An arginine, next to a lysine on a strand, marks this site on the target, a TNase-like domain-containing protein from unclassified Flavobacteriaceae. The binder is a nanobody. All structures and binding outcomes here are computed, not measured.

Target sequence: MKKLLLVLFFIPLVSFGQTHSIKRVIDGDTFIIDNGERVRMIGINAPELKDQFGIESKNHLEKLIQYKQVTLVKDDLTKNRDYFKRLLRYVYVGETDISLKMISDGFAKAYLKYKFSKAEQYKLAAKD

Starting nanobody: DVQLVESGGGLVQPGGSLRLSCAYSGSISSRLFMDWYRQAPGKERELVAGIDLPITNYADSTNYADSVKGRFTISRDSAKNTVYLQMNSLKPEDTAVYYCNALVVTDEGTYDYWGQGTQVTVSS

Modelled complex:
């Protein structure tokens, strides 16, 4: 007879961070969350809005995260904020790494100028 | 400062239509995002629809919550500095106070402006 193991405990502390609603996607690597904070996604660089793919990149990020709950995760190798006071974060919808998805979908490039923990994964995801 | 004035709310039967208007003051040369939110009694305020008013020659970009896709349409009239929310096939669950929101993005930061809200009630 199969023994049912009842786990009395559940998760919460396994989360990468607090979940947030999206107030507005600004471009393909920057957005604003429900508390007004600007978030710059670690490890990617999207085209500027005025460039050929800038609007397409912004629209793709919007498709992935607008109207979703996102989890923001700090990286010990990066500062909490950049020069412009934007939060530097990895961004997840459920278990999906959104920066990685933007790269693999062809809407942003891996940005390897600075060290970050997921650099090798993002480098491998990058294509022409 | 930016001021927002909503209008067009009211009482309507299920299946009916309303058009909300949001008139904004000033001609802002910076990047402008206009959004409609709603808040039903006892619930959190939620984003319903948004329109990105581009600085360049690109067309307006719009987005919608899944619960309103196909029924609501956000649009603008640049000559009147007004954004509209056309609401068709209204349901009782659309009952809420609807708020217009303007987000102005500048080199110095972002600035968030809200209207006073307009009540929409869908009831037989």
């Amino acid at each position: 007879m199969k023994k049912l193991l009842l786990v009395l405990f559940f998760i919460p502390l396994v989360s990468f961070g607090q979940t947030h609603s999206i107030k507005r996607v600004i471009d393909g690597d920057t957005f604003i969350i429900d508390n007004g904070e600007r978030v710059r996604m670690i490890g990617i660089n999207a085209p500027e809005l005025k460039d050929q793919f800038g609007i397409e990149s912004k629209n793709h990020l919007e498709k992935l995260i607008q109207y979703k709950q996102v989890t923001l995760v700090k990286d010990d190798l990066t500062k909490n904020r950049d020069y412009f006071k934007r939060l530097l974060r990895y961004v997840y919808v459920g278990e999906t790494d959104i920066s990685l998805k933007m790269i693999s979908d062809g809407f942003a490039k891996a940005y390897l100028k600075y060290k970050f923990s997921k650099a090798e994964q993002y480098k491998l995801a990058a294509k022409d | 400062d930016v001021q927002l004035v909503e209008s067009g709310g009211g009482l309507v039967q299920p299946g009916g239509s309303l058009r909300l208007s949001c008139a904004y003051s000033g001609s802002i040369s910076s990047r402008l995002f206009m959004d409609w939110y709603r808040q039903a009694p006892g619930k959190e305020r939620e984003l319903v629809a948004g329109i990105d008013l581009p600085i360049t020659n690109y067309a307006d970009s719009t987005n919608y919550a899944d619960s309103v896709k196909g029924r609501f349409t956000i649009s603008r009239d640049s000559a009147k500095n007004t954004v509209y929310l056309q609401m068709n096939s209204l349901k009782p669950e659309d009952t809420a106070v609807y708020y217009c929101n303007a987000l102005v993005v500048t080199d110095e930061g972002t600035y968030d402006y809200w209207g006073q809200g307009t009540q929409v009630t869908v009831s037989s």

Numbering runs sequentially along each chain, with no antibody scheme. Residues are the nanobody's unless marked as the target's. Each round is judged against the incumbent, the best design so far.

What does D35R+D112W do, given that D35 in CDR1 forms a salt bridge with target R24, and D112 in CDR3 with target K23? Predicted affinity decreases sharply, and no reliable pose emerges. Both charge pairs are removed, and the new arginine would probably repel target R24.

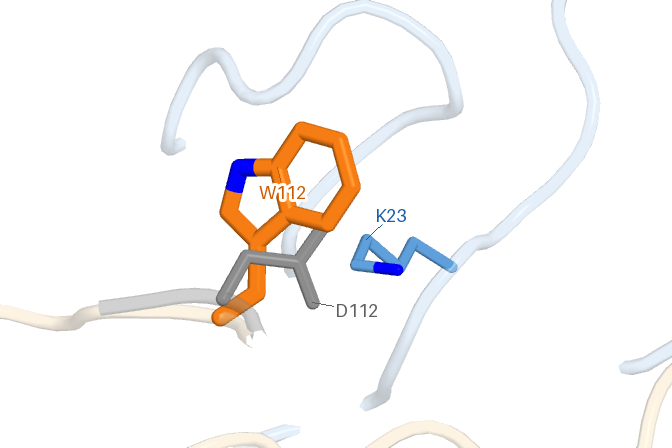
D112W near target K23, overlaid on the earlier pose, with the old side chain gray, the new one orange and target residues blue. These views use one predicted model apiece and draw its polar contacts as dashes; only those that persist from model to model count as bonds in the text.

How does R31K+D112F fare, when R31 in CDR1 lies near the like-charged target K58 and D112 pairs with target K23? It comes out far behind in the prediction, without a dependable pose. Lysine keeps the positive charge, while phenylalanine cannot form a salt bridge, a plausible cost.

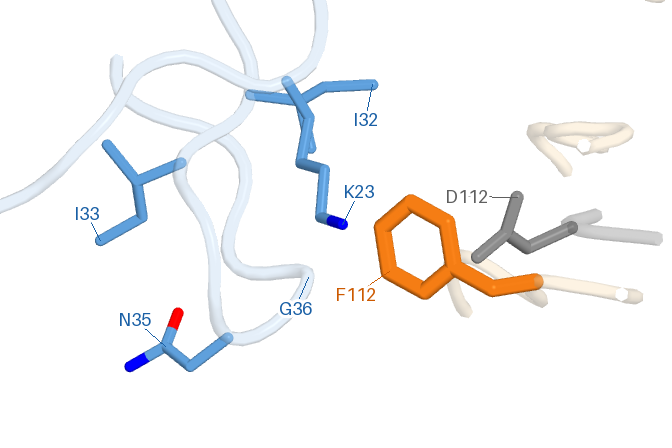
D112F with target K23, I32 and G36.

Neither P54 in CDR2 nor E108 in CDR3 touches the target steadily, so what follows from P54A+E108F? Predicted affinity increases, making this the incumbent. F108 packs against target Y83 and F84 and makes a backbone hydrogen bond to target R38, while A54 grazes target L49. Elsewhere, I55 and D60 replace Y58 against target I55, D60 replaces S61 in bonding to target N59, and R31 no longer crowds target K58. Aromatic packing probably helps, though these shifts may contribute too.

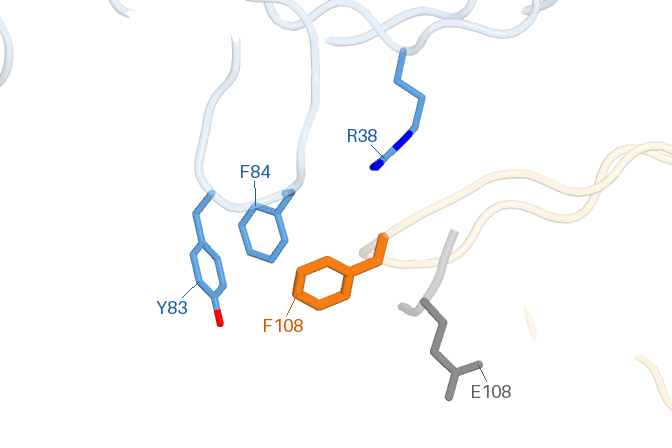
E108F with target R38, Y83 and F84.

What happens with F33M+I55Q, where F33 in CDR1 rests on target R24 and I55 in CDR2 on target I55? Predicted affinity is much lower, and the pose is uncertain. Losing a flat ring against arginine could be responsible, as could making a hydrophobic contact polar.

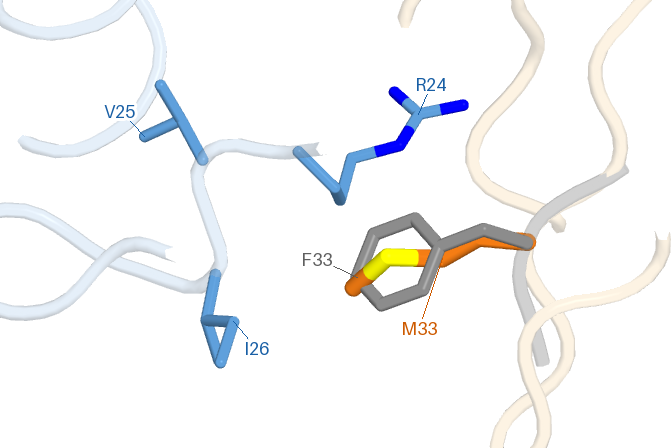
F33M overlaid on the earlier pose, near target R24 and I26.

F33 leans on target R24, while D107 in CDR3 packs against target F84 and bonds to target R38 through the backbone. Where does F33R+D107F land? Far behind in the prediction, with no convincing pose. Arginine would bring like charge to target R24, and a ring at 107 may not fit.

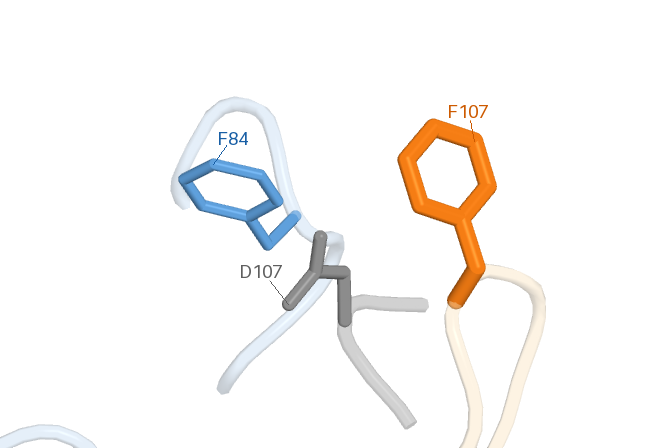
D107F overlaid on the earlier pose, near target F84.

What about R31Y+F108G, with R31 now hydrogen-bonding to the backbone of target I26, and F108 lying against target Y83 and F84? Predicted affinity decreases steeply, and the binder cannot be placed reliably. Glycine has no ring to pack, and tyrosine may be unable to reproduce arginine's bond.

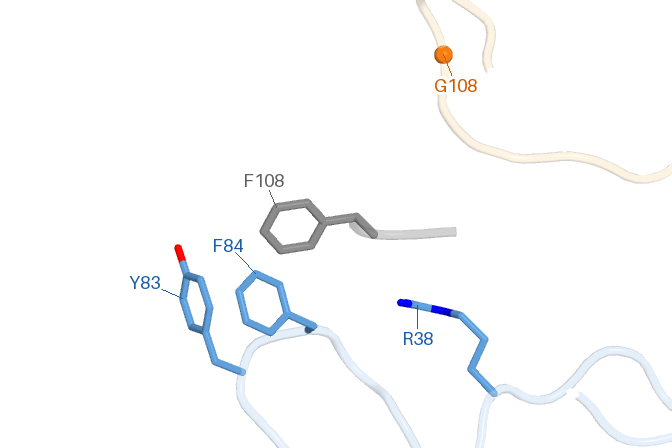
F108G overlaid on the earlier pose, near target R38, Y83 and F84.

How does D107P+T110V compare, given that D107 meets target R38 and F84, and T110 in CDR3 meets target I32 and R38? Predicted affinity is essentially unchanged, so the incumbent stays. Both new residues keep those contacts, and L103 adds one with target I32. Position 107 apparently needs no negative charge, consistent with a bond made by backbone.

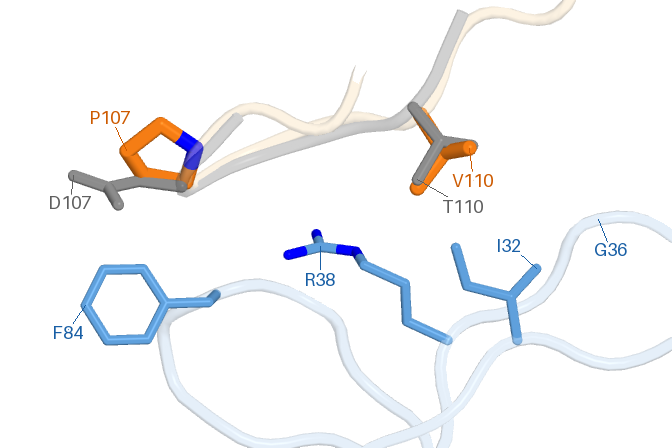
D107P+T110V with target I32, R38 and F84.

G109 in CDR3 only brushes target R38, and D112 has its salt bridge to target K23. What comes of G109A+D112E? It comes out ahead in the prediction and becomes the incumbent. E112 keeps the bridge and also packs against the lysine; A109 still only brushes target R38, and N63 stops packing against target E62. Glutamate's longer reach may help, or alanine may steady the loop.

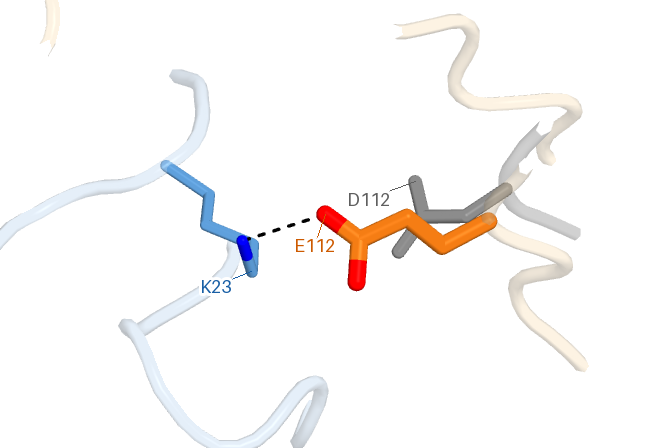
D112E with target K23.

What is the effect of R31D+F33W, when R31 bonds to the backbone of target I26 and F33 covers target R24 and I26? Predicted affinity is far lower, with no trustworthy pose. Aspartate cannot donate arginine's hydrogen bond, and tryptophan may be the wrong shape here.

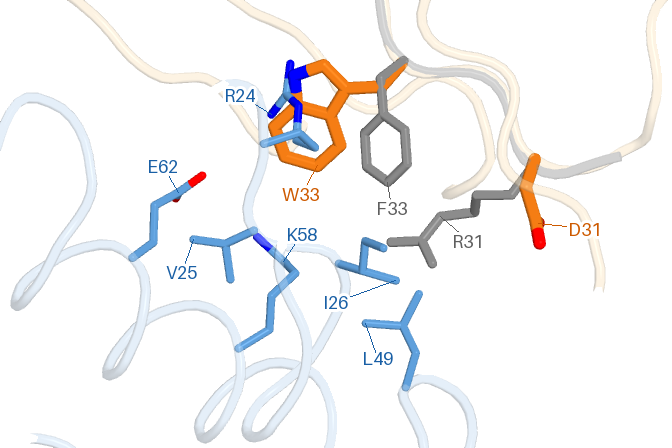
R31D+F33W overlaid on the earlier pose, near target R24, I26 and K58.

With D35 bridging to target R24 and A109 just reaching target R38, how does D35E+A109L do? It falls well behind in the prediction, and its placement is unresolved. The charge is preserved, so extra length at 35 or bulk at 109 may be at fault.

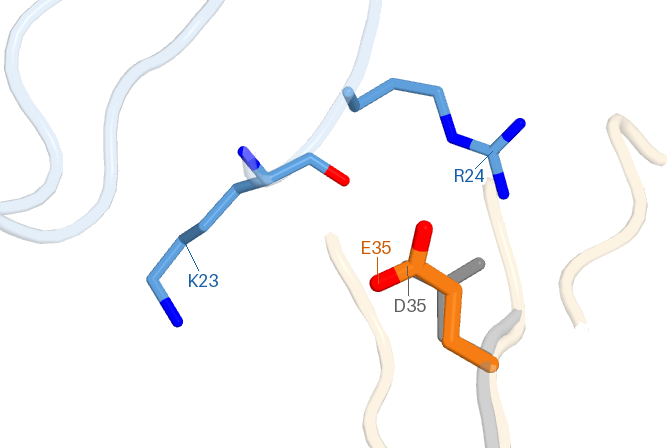
D35E overlaid on the earlier pose, near target K23 and R24.

And D35E+I51Q, which alters the same salt bridge along with I51, a CDR2 residue in faint contact with target R24? Predicted affinity decreases greatly, again without a reliable pose. Two losses sharing D35E suggest that the bridge needs aspartate's length, although neither isolates it.

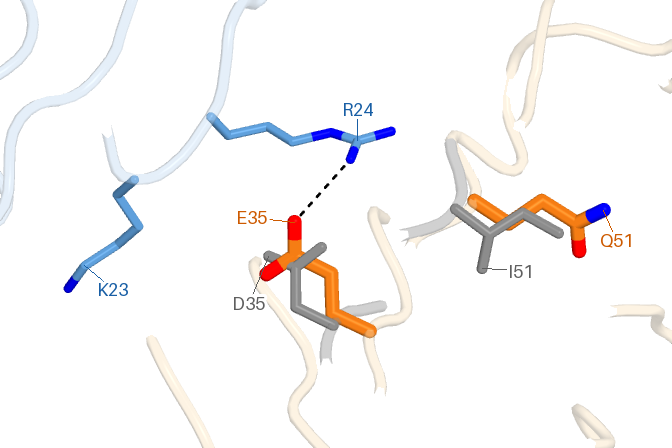
D35E+I51Q with target K23 and R24.

I55 now packs against target L49 and K58, and T110 against target I32. What does I55L+T110N bring? It comes out about level in the prediction and is not kept. N110 retains target I32, packs against target R38 and hydrogen-bonds to the backbone of target G36; T106 gains a backbone bond to target R38. L55 only skims target I55 and K58, so gains and losses may cancel.

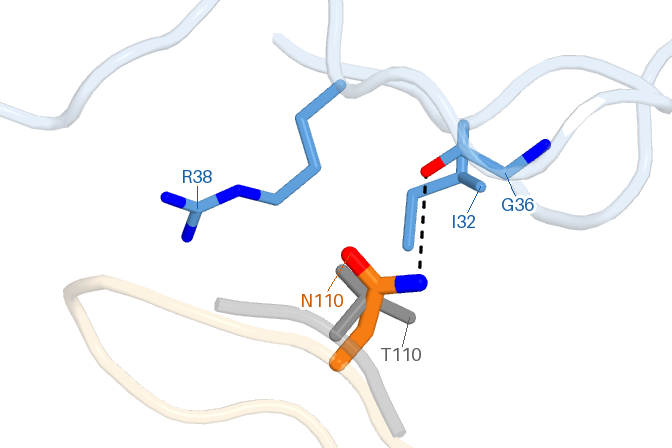
T110N with target I32, G36 and R38.

How does D35A+D107E turn out, where D35 pairs with target R24 and D107 contacts target R38 and F84? Predicted affinity is much lower, and no pose is dependable. Alanine erases the salt bridge, the likelier cause, though glutamate at 107 is not tested alone.

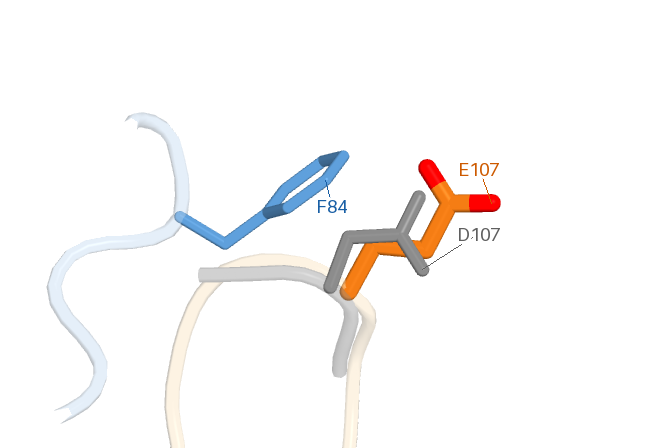
D107E overlaid on the earlier pose, near target F84.

Y58 in CDR2 now has no steady target contact, while T110 sits against target I32. What does Y58D+T110V change? Predicted affinity is higher, and this design takes over as incumbent. V110 packs against both target I32 and R38, while D58 makes no steady contact. N63 regains its packing on target E62, and D60 loses a hydrogen bond to target N59. Valine suits a hydrophobic neighbor, but T110V brought no gain alongside D107P, so the contacts do not fully explain this result.

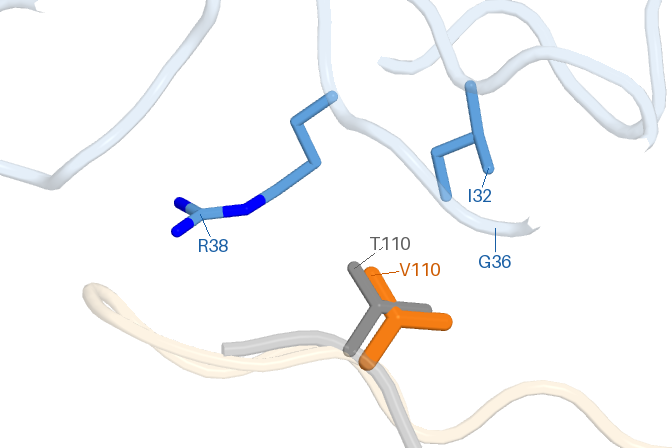
T110V with target I32, G36 and R38.

What results from R31F+F33M, replacing the hydrogen bond to target I26 and the ring over target R24 and I26? The variant comes out far behind in the prediction, lacking a credible pose. Phenylalanine's side chain cannot make that bond, and methionine has no flat face; either could matter.

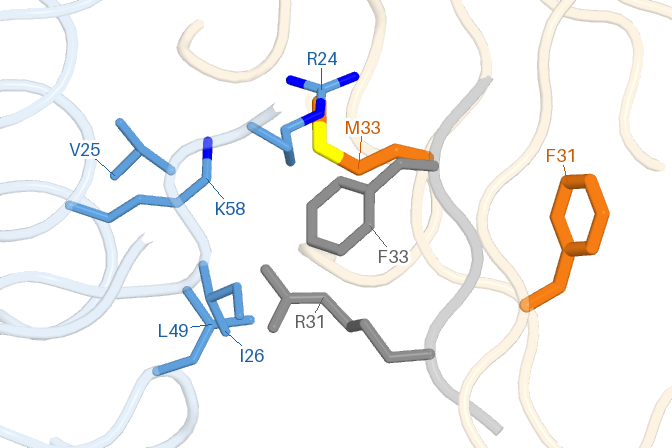
R31F+F33M overlaid on the earlier pose, near target R24, I26 and K58.

D35 pairs with target R24, and I55 nestles among target L49, I55 and K58. How does D35G+I55V perform? Predicted affinity decreases heavily, leaving the pose undetermined. Glycine removes the salt bridge, and the shorter valine may fill the hydrophobic patch less well.

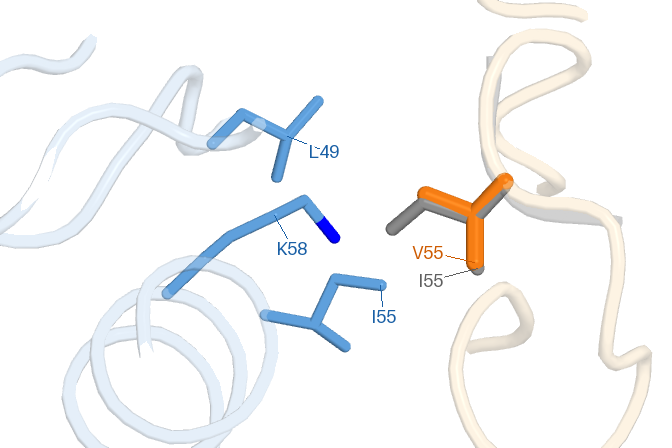
I55V overlaid on the earlier pose, near target L49, I55 and K58.

What does F108W+V110E do, with F108 against target Y83 and F84, and V110 against target I32 and R38? Predicted affinity is far lower. W108 preserves phenylalanine's contacts, while E110 keeps target I32 but loses target R38. A charge beside isoleucine may be costly, or the larger ring may fit less comfortably.

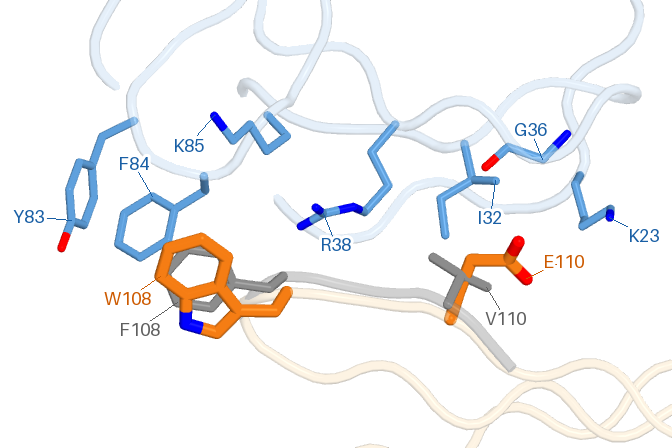
F108W+V110E with target I32, R38, Y83 and F84.

The best design carries P54A+Y58D+E108F+G109A+T110V+D112E. It comes out far ahead of the start in the prediction, with a confidently modelled interface.

Final nanobody: DVQLVESGGGLVQPGGSLRLSCAYSGSISSRLFMDWYRQAPGKERELVAGIDLAITNDADSTNYADSVKGRFTISRDSAKNTVYLQMNSLKPEDTAVYYCNALVVTDFAVYEYWGQGTQVTVSS

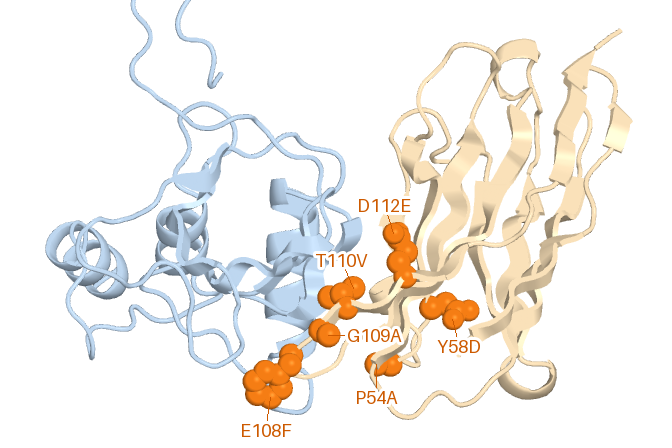
The final complex, with the target pale blue, the nanobody pale orange and side chains that differ from the start as orange spheres.

What, then, does this target want from a binder? The predictions favor acids facing its basic residues: aspartate at 35 for target R24, glutamate at 112 for target K23, and the untested D52 for target K58. They favor phenylalanine at 33 over target R24 and I26, with arginine at 31 bonding to the backbone of target I26. Hydrophobic patches are best served by F108 against target Y83 and F84, I55 against target L49 and I55, and V110 against target I32. Framework residues L47, N63 and A65, also untested, cover target Y67.

Because mutations come in pairs, individual effects remain inferences. Still, the predictions argue against changing R31, F33 or D35, even conservatively, against replacing the acid at 112 with a ring, and against stripping the ring from 108 or combining tryptophan there with a charge at 110.